Student: The target is a 2'-5' RNA ligase family protein from Clostridium.

Target sequence: MYAVDLFLDEKSSEYIKSIWRELSKNKIGSGLDNVKLLEPHITLAIYDEINNLDDFINRLRDFSKGLKSMKSRFDILGSFPTTGTCLISPMITEEILSMHRDFYKVMKDYDYSAREFYKPERWNPHCSLASGLSLEELKKVLDYALNVFVPFEGAFYGIGLYDLKTDKLGKVIKSKRLF

Starting binder: VVDIDGYRVEEVYVDDDGTAWALSIDSDDEDEVSLRVLTPEELAEVRAAGAEVHDDESELRAVMAALAHI

Co-folded model of the target and the binder:
């Protein structure tokens, strides 16, 4: 399984990481801070398989070279109740939507395994503050976040590819950055 | 910091079944993080090195979700 991530500018990333650290310190949604190699991101796509990884990486490298910095305001605090996720979301600009559609045009040969909720017209761009929460844990994280979250102007500037390996039960047990 | 078979152990979690899981970075590939089951001998080595072990399955669940990039 593979994830394609859009990264935020350094200042925005450090602010989000500070929230991750406070959640861990207060034991109210720890996990993201514990994964030291995890950077704040918005997932562009998830692929269950990629049959020509070298070609995919070459296309991704070329797409990344053409990727311009995109600014957006992060002023939405929310949740996905079904996954127990507390999240922040950017203002959805035409520039962000156009970039996302262009990515899927470049990668159209790999759509056979692309997960539906990341595709154009179905995508809810978000950056996680905590995930995998029970209902009670989610309520506590949301309560905390409502008291401390300050909307900010951020920028997107980098893209990454991760190889995510699962066990026999479908749990992700390994993450390796390929790009 | 404890190194087991070329992996730097960052955190250890014990689930409700008593299975110990190590969140580790590959010593030869710092772009690779993994969550793997420890043997009883490996867990004893981690404890003897003074590493903190988290006995809360909710923390393990959150780490697994974090690795999934969802």
């Amino acid at each position: 399984m593979y994830a394609v991530d859009l990264f935020l500018d350094e200042k925005s990333s450090e602010y989000i990481k500070s929230i991750w650290r406070e959640l861990s310190k207060n034991k109210i949604g720890s996990g993201l801070d514990n994964v030291k190699l995890l950077e704040p991101h918005i997932t562009l796509a998830i692929y269950d398989e990629i049959n020509n990884l070298d070609d995919f990486i070459n296309r991704l490298r070329d797409f990344s070279k053409g990727l311009k910095s995109m600014k957006s305001r992060f002023d939405i605090l929310g949740s996905f109740p079904t996954t127990g996720t507390c999240l922040i979301s950017p203002m959805i600009t035409e520039e962000i939507l156009s970039m996302h559609r262009d990515f899927y045009k470049v990668m159209k040969d790999y759509d056979y395994s692309a997960r539906e909720f990341y595709k154009p017209e179905r995508w809810n761009p978000h950056c996680s503050l905590a995930s995998g929460l029970s209902l009670e844990e989610l309520k506590k994280v949301l309560d905390y976040a409502l008291n401390v979250f300050v909307p900010f102007e951020g920028a997107f500037y980098g893209i990454g590819l991760y190889d995510l390996k699962t066990d026999k039960l479908g749990k992700v047990i390994k993450s390796k950055r390929l790009f | 910091v404890v190194d087991i078979d070329g992996y730097r152990v960052e955190e250890v979690y014990v689930d409700d079944d008593g299975t110990a899981w190590a969140l580790s970075i590959d010593s030869d590939d710092e772009d690779e993080v993994s969550l793997r089951v420890l043997t009883p001998e490996e867990l004893a080595e981690v404890r003897a090195a003074g590493a903190e072990v988290h006995d809360d399955e909710s923390e393990l669940r959150a780490v697994m979700a974090a690795l999934a990039h969802i």

All structures and binding effects here are model predictions, and experiments might show otherwise.

What does Ser58Val/Ala62Ser do? Both sit in the binder's second helix, where Ser58 grazes the target's Glu137 and Ala62 lies lightly against its Ser30, Gly31 and Ser131.

Tutor: The pair is predicted to be harmless, with no gain, so the starting design remains the running best. Val58 packs against the target's Gly29 and Glu137, and Ser62 hydrogen-bonds to the backbone of its Ser30 and Ser131. New contacts alone evidently don't guarantee an advantage.

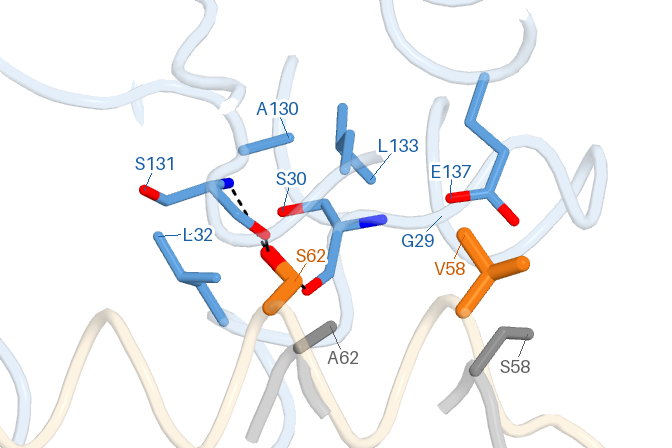
Ser58Val/Ala62Ser near the target's Ser30, Ser131 and Glu137, with old side chains gray, new ones orange and target residues blue. In every panel, a dashed line is a polar contact in that particular model; the text goes by what most predictions agree on, which may be fewer bonds.

Student: And Tyr13Lys? In the binder's second strand, Tyr13 hydrogen-bonds to the target's Asn34.

Tutor: Predicted affinity is far lower, and the mutant has no reliable bound position. A flexible, charged lysine may be a poor substitute for a rigid ring with a hydroxyl at its tip.

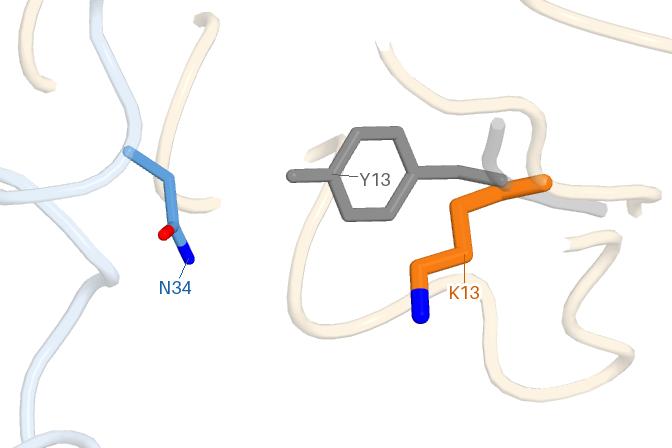
Tyr13Lys beside the target's Asn34.

Student: What about Ala62Asn, replacing that lightly touching alanine on its own?

Tutor: It is predicted to strengthen binding and becomes the running best. Asn62 hydrogen-bonds to the backbone of the target's Ser131 and Gly132. Serine also finds backbone partners, so the advantage may lie in the reach and geometry of the amide, which can both donate and accept hydrogen bonds.

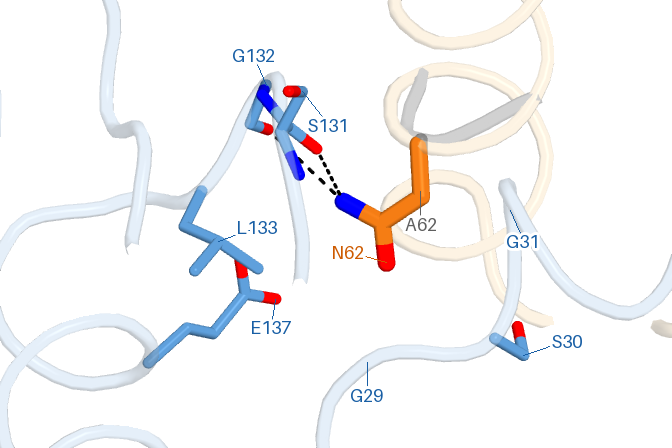
Ala62Asn among the target's Ser30, Gly31, Ser131 and Gly132.

Student: Next door, the binder's Val63 just brushes the target's Gly31, Asn34 and Val35. How does Val63Ile fare?

Tutor: Predicted affinity is about the same, and valine stays. Ile63 packs against the target's Gly31 and Val35, so the extra carbon seems to fit without adding much.

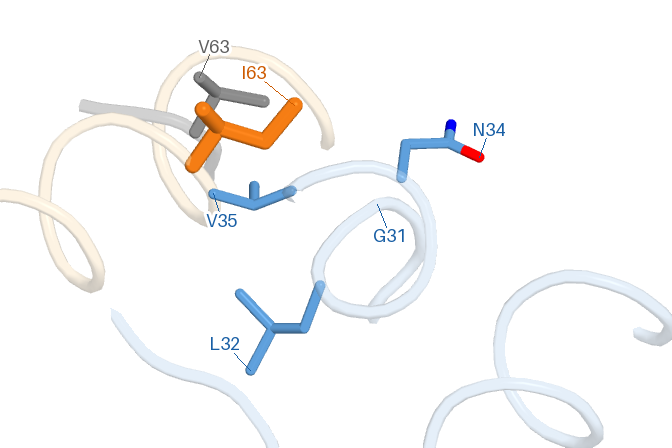
Val63Ile near the target's Gly31, Asn34 and Val35.

Student: Tyr13Phe removes the hydroxyl that bonds to the target's Asn34. What happens?

Tutor: It is predicted to weaken binding. Phe13 still rests on that asparagine but cannot make the hydrogen bond. The hydroxyl therefore seems useful in this design, and since lysine fares much worse, the ring probably contributes too.

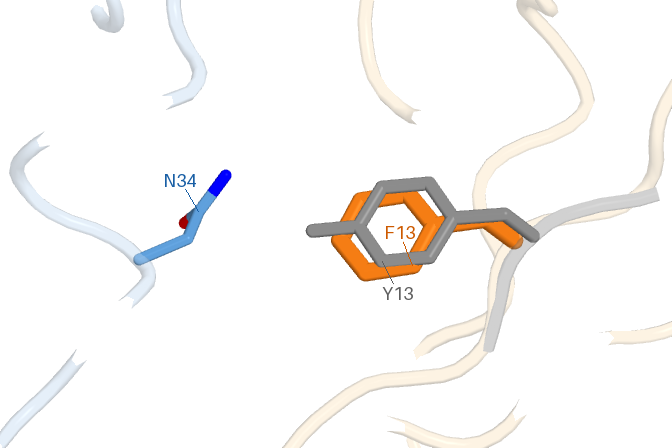
Tyr13Phe beside the target's Asn34.

Student: Then Tyr13Ile/Val63Met, changing both the partner of the target's Asn34 and the valine skimming its Gly31 and Val35?

Tutor: This mutant underperforms badly in silico. Ile13 has no lasting contact with the target, while Met63 packs on the target's Gly31 and Asn34. Losing the tyrosine is a plausible cause given the other mutations there, but methionine may share the blame.

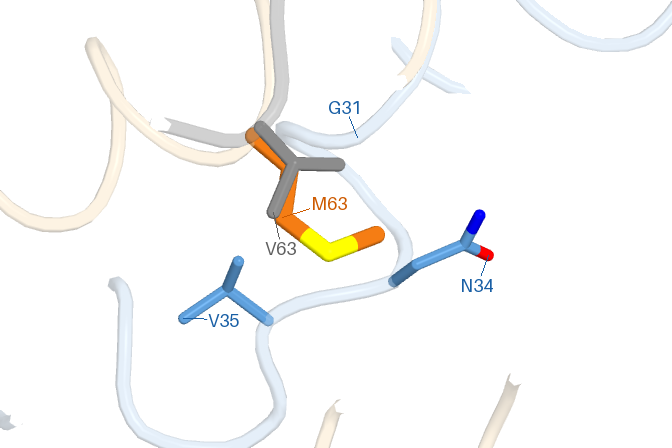
Val63Met near the target's Gly31, Asn34 and Val35.

Student: Ala65, in the binder's second helix, lies against the target's Ser131. What comes of Ala65Tyr?

Tutor: It is predicted to be harmless, and the running best is unchanged. The ring covers the target's Ser131 and Gly132. There appears to be room for bulk, though this small-residue loop may offer little to grip.

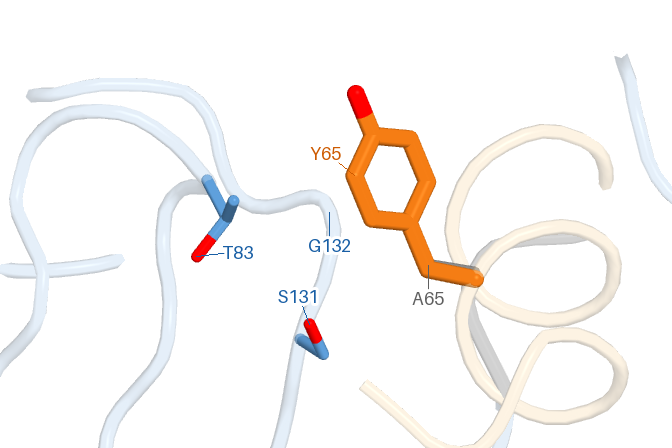
Ala65Tyr near the target's Thr83, Ser131 and Gly132.

Student: Consider Arg61Tyr/Ala65Arg/Ala66Pro/Leu67Phe, all in that helix. Arg61 forms a salt bridge with the target's Glu137 and bonds to its Gly132 backbone. Ala65 touches the target's Ser131, Ala66 its Gly31 and Leu32, and Leu67 its Val35 and Val172.

Tutor: The combination is predicted to be very harmful, and no dependable complex emerges. Tyrosine cannot make the salt bridge, and proline tends to break helices. Either could matter, but these mutations can't be judged separately.

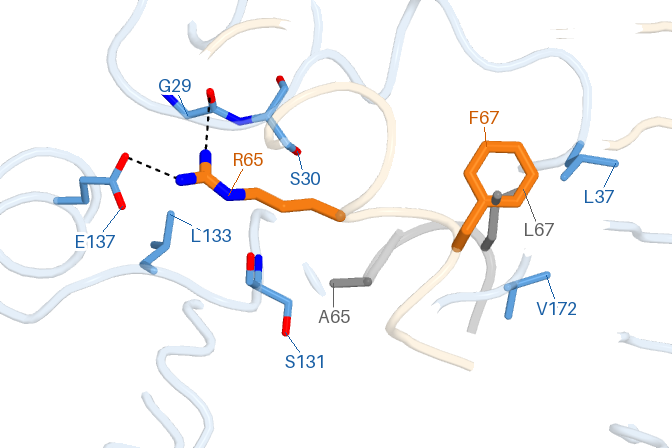
Leu67Phe and Ala65Arg with the target's Leu37, Ser131 and Val172.

Student: How about Glu11Arg/Asp31Asn/Val37Gln/His69Arg? Glu11, in the binder's second strand, touches the target's Asn34. Asp31, in a loop, pairs backbones with the target's Arg177, and Val37, in the fourth strand, has no steady partner. Near the binder's tail, His69 bonds to the target's Asp5 and Thr43, amid its Ala3, Leu38, His41, Tyr162 and Leu164.

Tutor: This mutant outperforms the running best in silico and replaces it. Arg11 and Asn31 keep their predecessors' contacts. Gln37 packs on the target's Lys171 and bonds to it backbone to backbone, extending the strand pairing. Arg69 forms a salt bridge with the target's Asp5 while touching its His41 and Leu164. The longer pairing and the charge match are both plausible reasons, though neither is isolated. The binder's Tyr13 also loses its hydrogen bond, so that bond isn't indispensable.

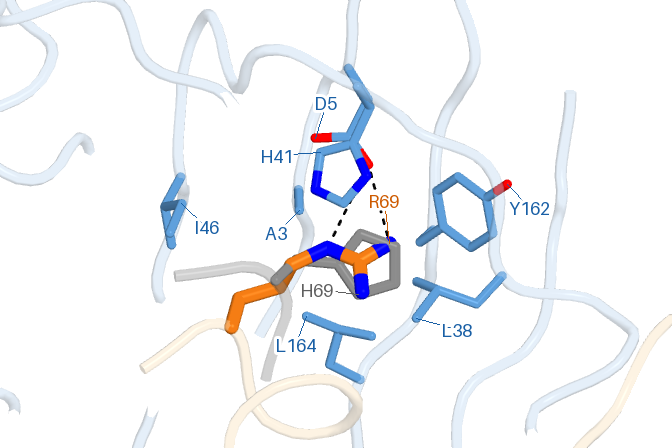
His69Arg among the target's Asp5, His41, Tyr162 and Leu164.

Student: What of Ser34Ala/Ala68Leu? Ser34, in the binder's fourth strand, grazes the target's Ile173 and Lys174. Ala68, in the second helix, only just reaches its Met1, Leu164 and Ile173.

Tutor: Predicted affinity is higher, making this the running best. Ala34 remains peripheral, while Leu68 packs against the target's Ile173. Fuller hydrophobic contact is a likely reason, though the alanine may contribute. Elsewhere, the binder's Glu10 gains a salt bridge to the target's Lys36.

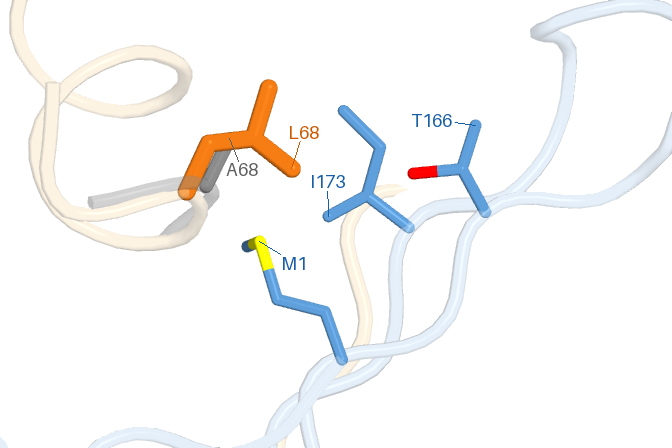
Ala68Leu near the target's Met1, Thr166 and Ile173.

Student: In the same helix, Glu59 hydrogen-bonds to the target's Ser30 and rests on that residue and Gly31. What does Glu59Asn do?

Tutor: It is predicted to be harmful. Asn59 still touches the target's Ser30, but the hydrogen bond and the Gly31 contact are gone. The shorter, neutral side chain probably engages this loop less well.

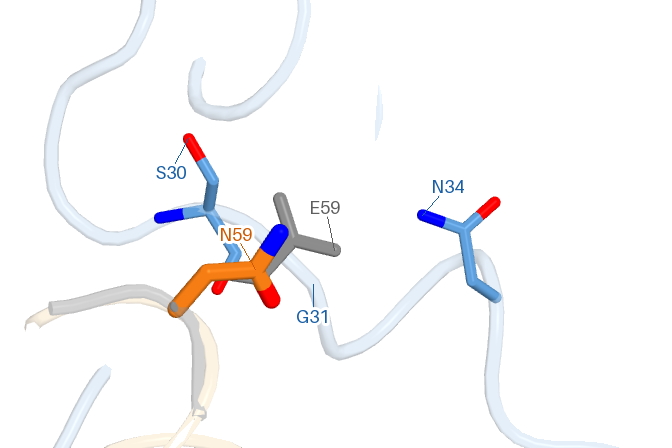
Glu59Asn near the target's Ser30, Gly31 and Asn34.

Student: And Arg11Val/Glu30Tyr/Arg61Trp/Val63Ile? Arg11 touches the target's Asn34, and Glu30, in a binder loop, skims its Leu37. Arg61 holds the target's Glu137 and Gly132, while Val63 now packs on its Gly31 and Val35.

Tutor: Together they are predicted to weaken binding greatly, leaving the binder's placement uncertain. Val63Ile alone is tolerated in an earlier design, which points toward the others. Losing the Arg61 salt bridge is one possible cause.

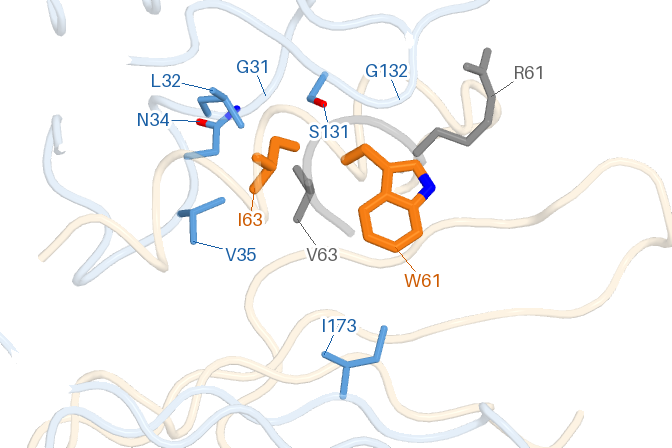
Arg61Trp and Val63Ile, laid onto the earlier design's pose, near the target's Gly31, Val35, Ser131 and Gly132.

Student: Take Glu32Asp/Glu59Met/Arg61Ala/Leu68Met. Glu32, in the binder's fourth strand, lies against the target's Lys176. Glu59 bonds to the target's Ser30, Arg61 to its Glu137 and Gly132, and Leu68 packs on its Ile173.

Tutor: Predicted affinity is much lower, again without a trustworthy bound arrangement. Methionine and alanine cannot supply the polar bonds of Glu59 and Arg61. Every mutant lacking Arg61 fares this way, which suggests that it matters, but each carries other mutations too.

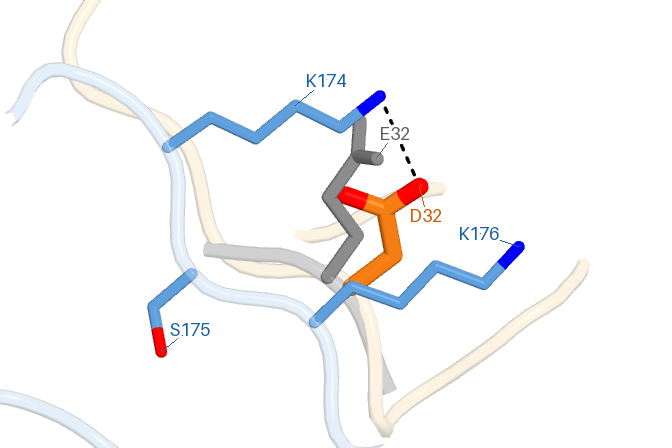
Glu32Asp near the target's Lys174, Ser175 and Lys176.

Student: What about Glu10Gln/Asp56Asn? Glu10, in the binder's second strand, has that salt bridge with the target's Lys36, and Asp56, in a loop, brushes its Ser30.

Tutor: Predicted binding is essentially unchanged, and the running best stands. Gln10 only grazes the lysine, and Asn56 stays marginal. The salt bridge seems dispensable, perhaps because water competes for those charges.

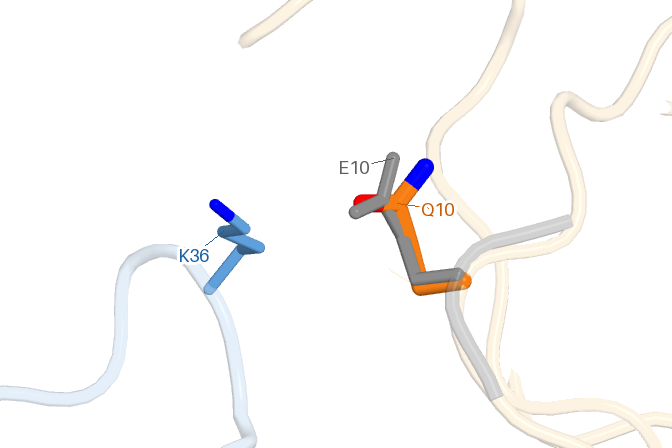
Glu10Gln beside the target's Lys36.

Student: In the binder's fourth strand, Leu35 packs and pairs backbones with the target's Ile173, and Gln37 does likewise with its Lys171. How does Leu35Phe/Gln37Asn fare?

Tutor: It underperforms in silico. Both new residues keep those contacts, so the loss has no clear explanation at these sites. The binder's Arg8 does approach the target's Lys36, and their like charges may repel.

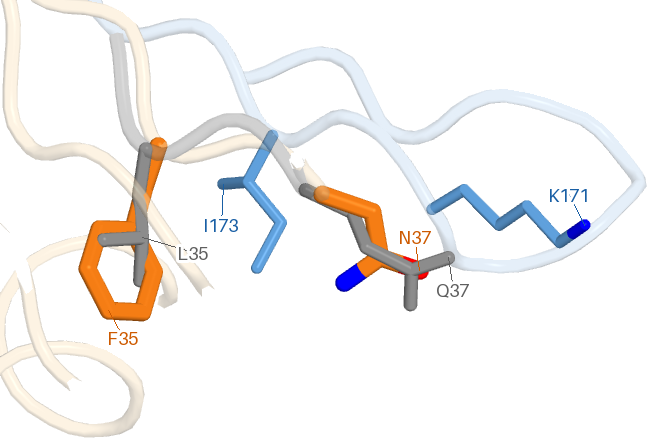
Leu35Phe/Gln37Asn beside the target's Lys171 and Ile173.

Student: And Tyr7Phe/Leu60Val? Tyr7, in the binder's second strand, hydrogen-bonds to the target's Lys174, while Leu60, in the second helix, has no regular target partner.

Tutor: The pair is predicted to be neutral and isn't carried forward. Phe7 packs on the lysine instead, and Val60 stays clear of the target. The binder's Glu59 loses its bond to the target's Ser30, and Arg8 again nears the target's Lys36, so neither shift seems decisive alone.

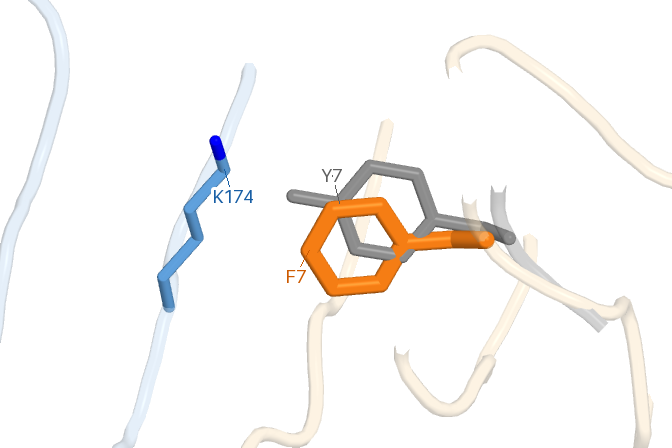
Tyr7Phe beside the target's Lys174.

Student: What happens with Glu10Leu/Trp21Phe/Leu23Ile/Leu35Val? Glu10 pairs with the target's Lys36. In the binder's third strand, Trp21 rests on the target's Lys171 and Leu23 on its Val35. Leu35 sits against its Ile173.

Tutor: This is predicted to be strongly harmful. Phe21 keeps its contact, but Leu10 and Ile23 scarcely reach their partners. Val35 of the binder retains the backbone bond while losing the packing, and Gln37 separates from the target's Lys171. Looser packing and shorter strand pairing probably add up, with no single mutation identifiable as the cause.

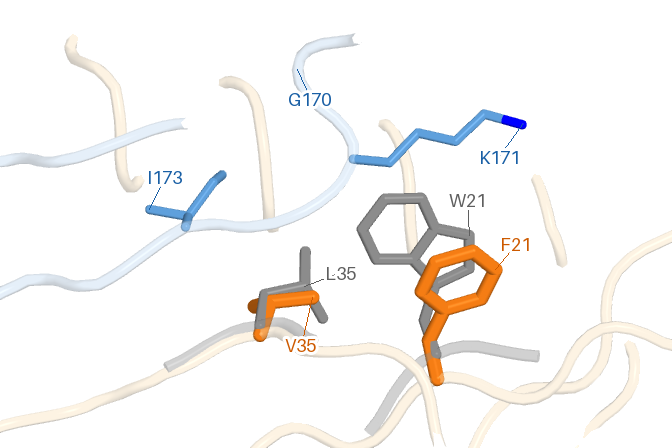
Leu35Val and Trp21Phe near the target's Gly170, Lys171 and Ile173.

Student: Which design is best overall?

Tutor: The one carrying Glu11Arg/Asp31Asn/Ser34Ala/Val37Gln/Ala62Asn/Ala68Leu/His69Arg. Its predicted affinity is far higher than the starting binder's, and its interface is modelled with confidence.

Final binder: VVDIDGYRVERVYVDDDGTAWALSIDSDDENEVALRQLTPEELAEVRAAGAEVHDDESELRNVMAALLRI

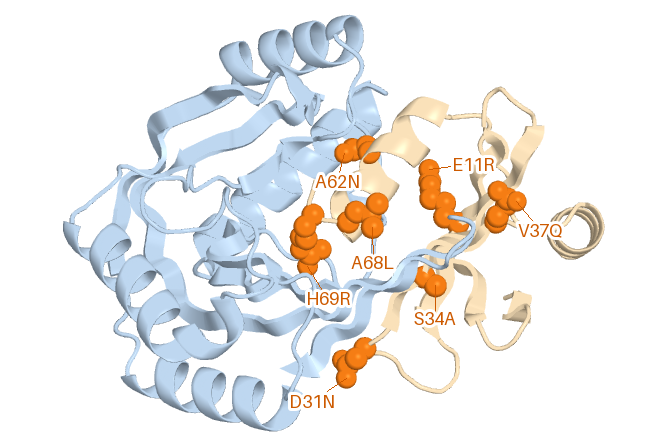
The whole final complex, with the target pale blue, the binder pale orange and side chains that differ from the start shown as orange spheres.

Student: So what does this target want from a binder?

Tutor: The predictions favor a strand that pairs with the target's stretch from Lys171 to Arg177, through the backbone of binder residues 31, 33, 35 and 37. Around it they favor well-fitted hydrophobic side chains, with the binder's Leu35 and Leu68 on the target's Ile173, and Leu23 on its Val35.

The helix favors polar side chains that reach the target's loops. Asn62 has the clearest individual support, and in the final design it bonds to the backbone of the target's Gly29, Ser30 and Ser131. Glu59 suits the target's Ser30, Arg61 its Glu137 and Arg69 its Asp5, though the evidence for both arginines comes from combined mutations. Binder position 13 prefers tyrosine wherever alternatives are compared.

Isoleucine at binder position 63, tyrosine at 65, glutamine at 10 and phenylalanine at 7 appear tolerated, without benefit. The predictions argue against replacing Tyr13 or shortening Glu59, and, less directly, against removing Arg61, putting proline in the helix or disturbing the packing along the paired strand.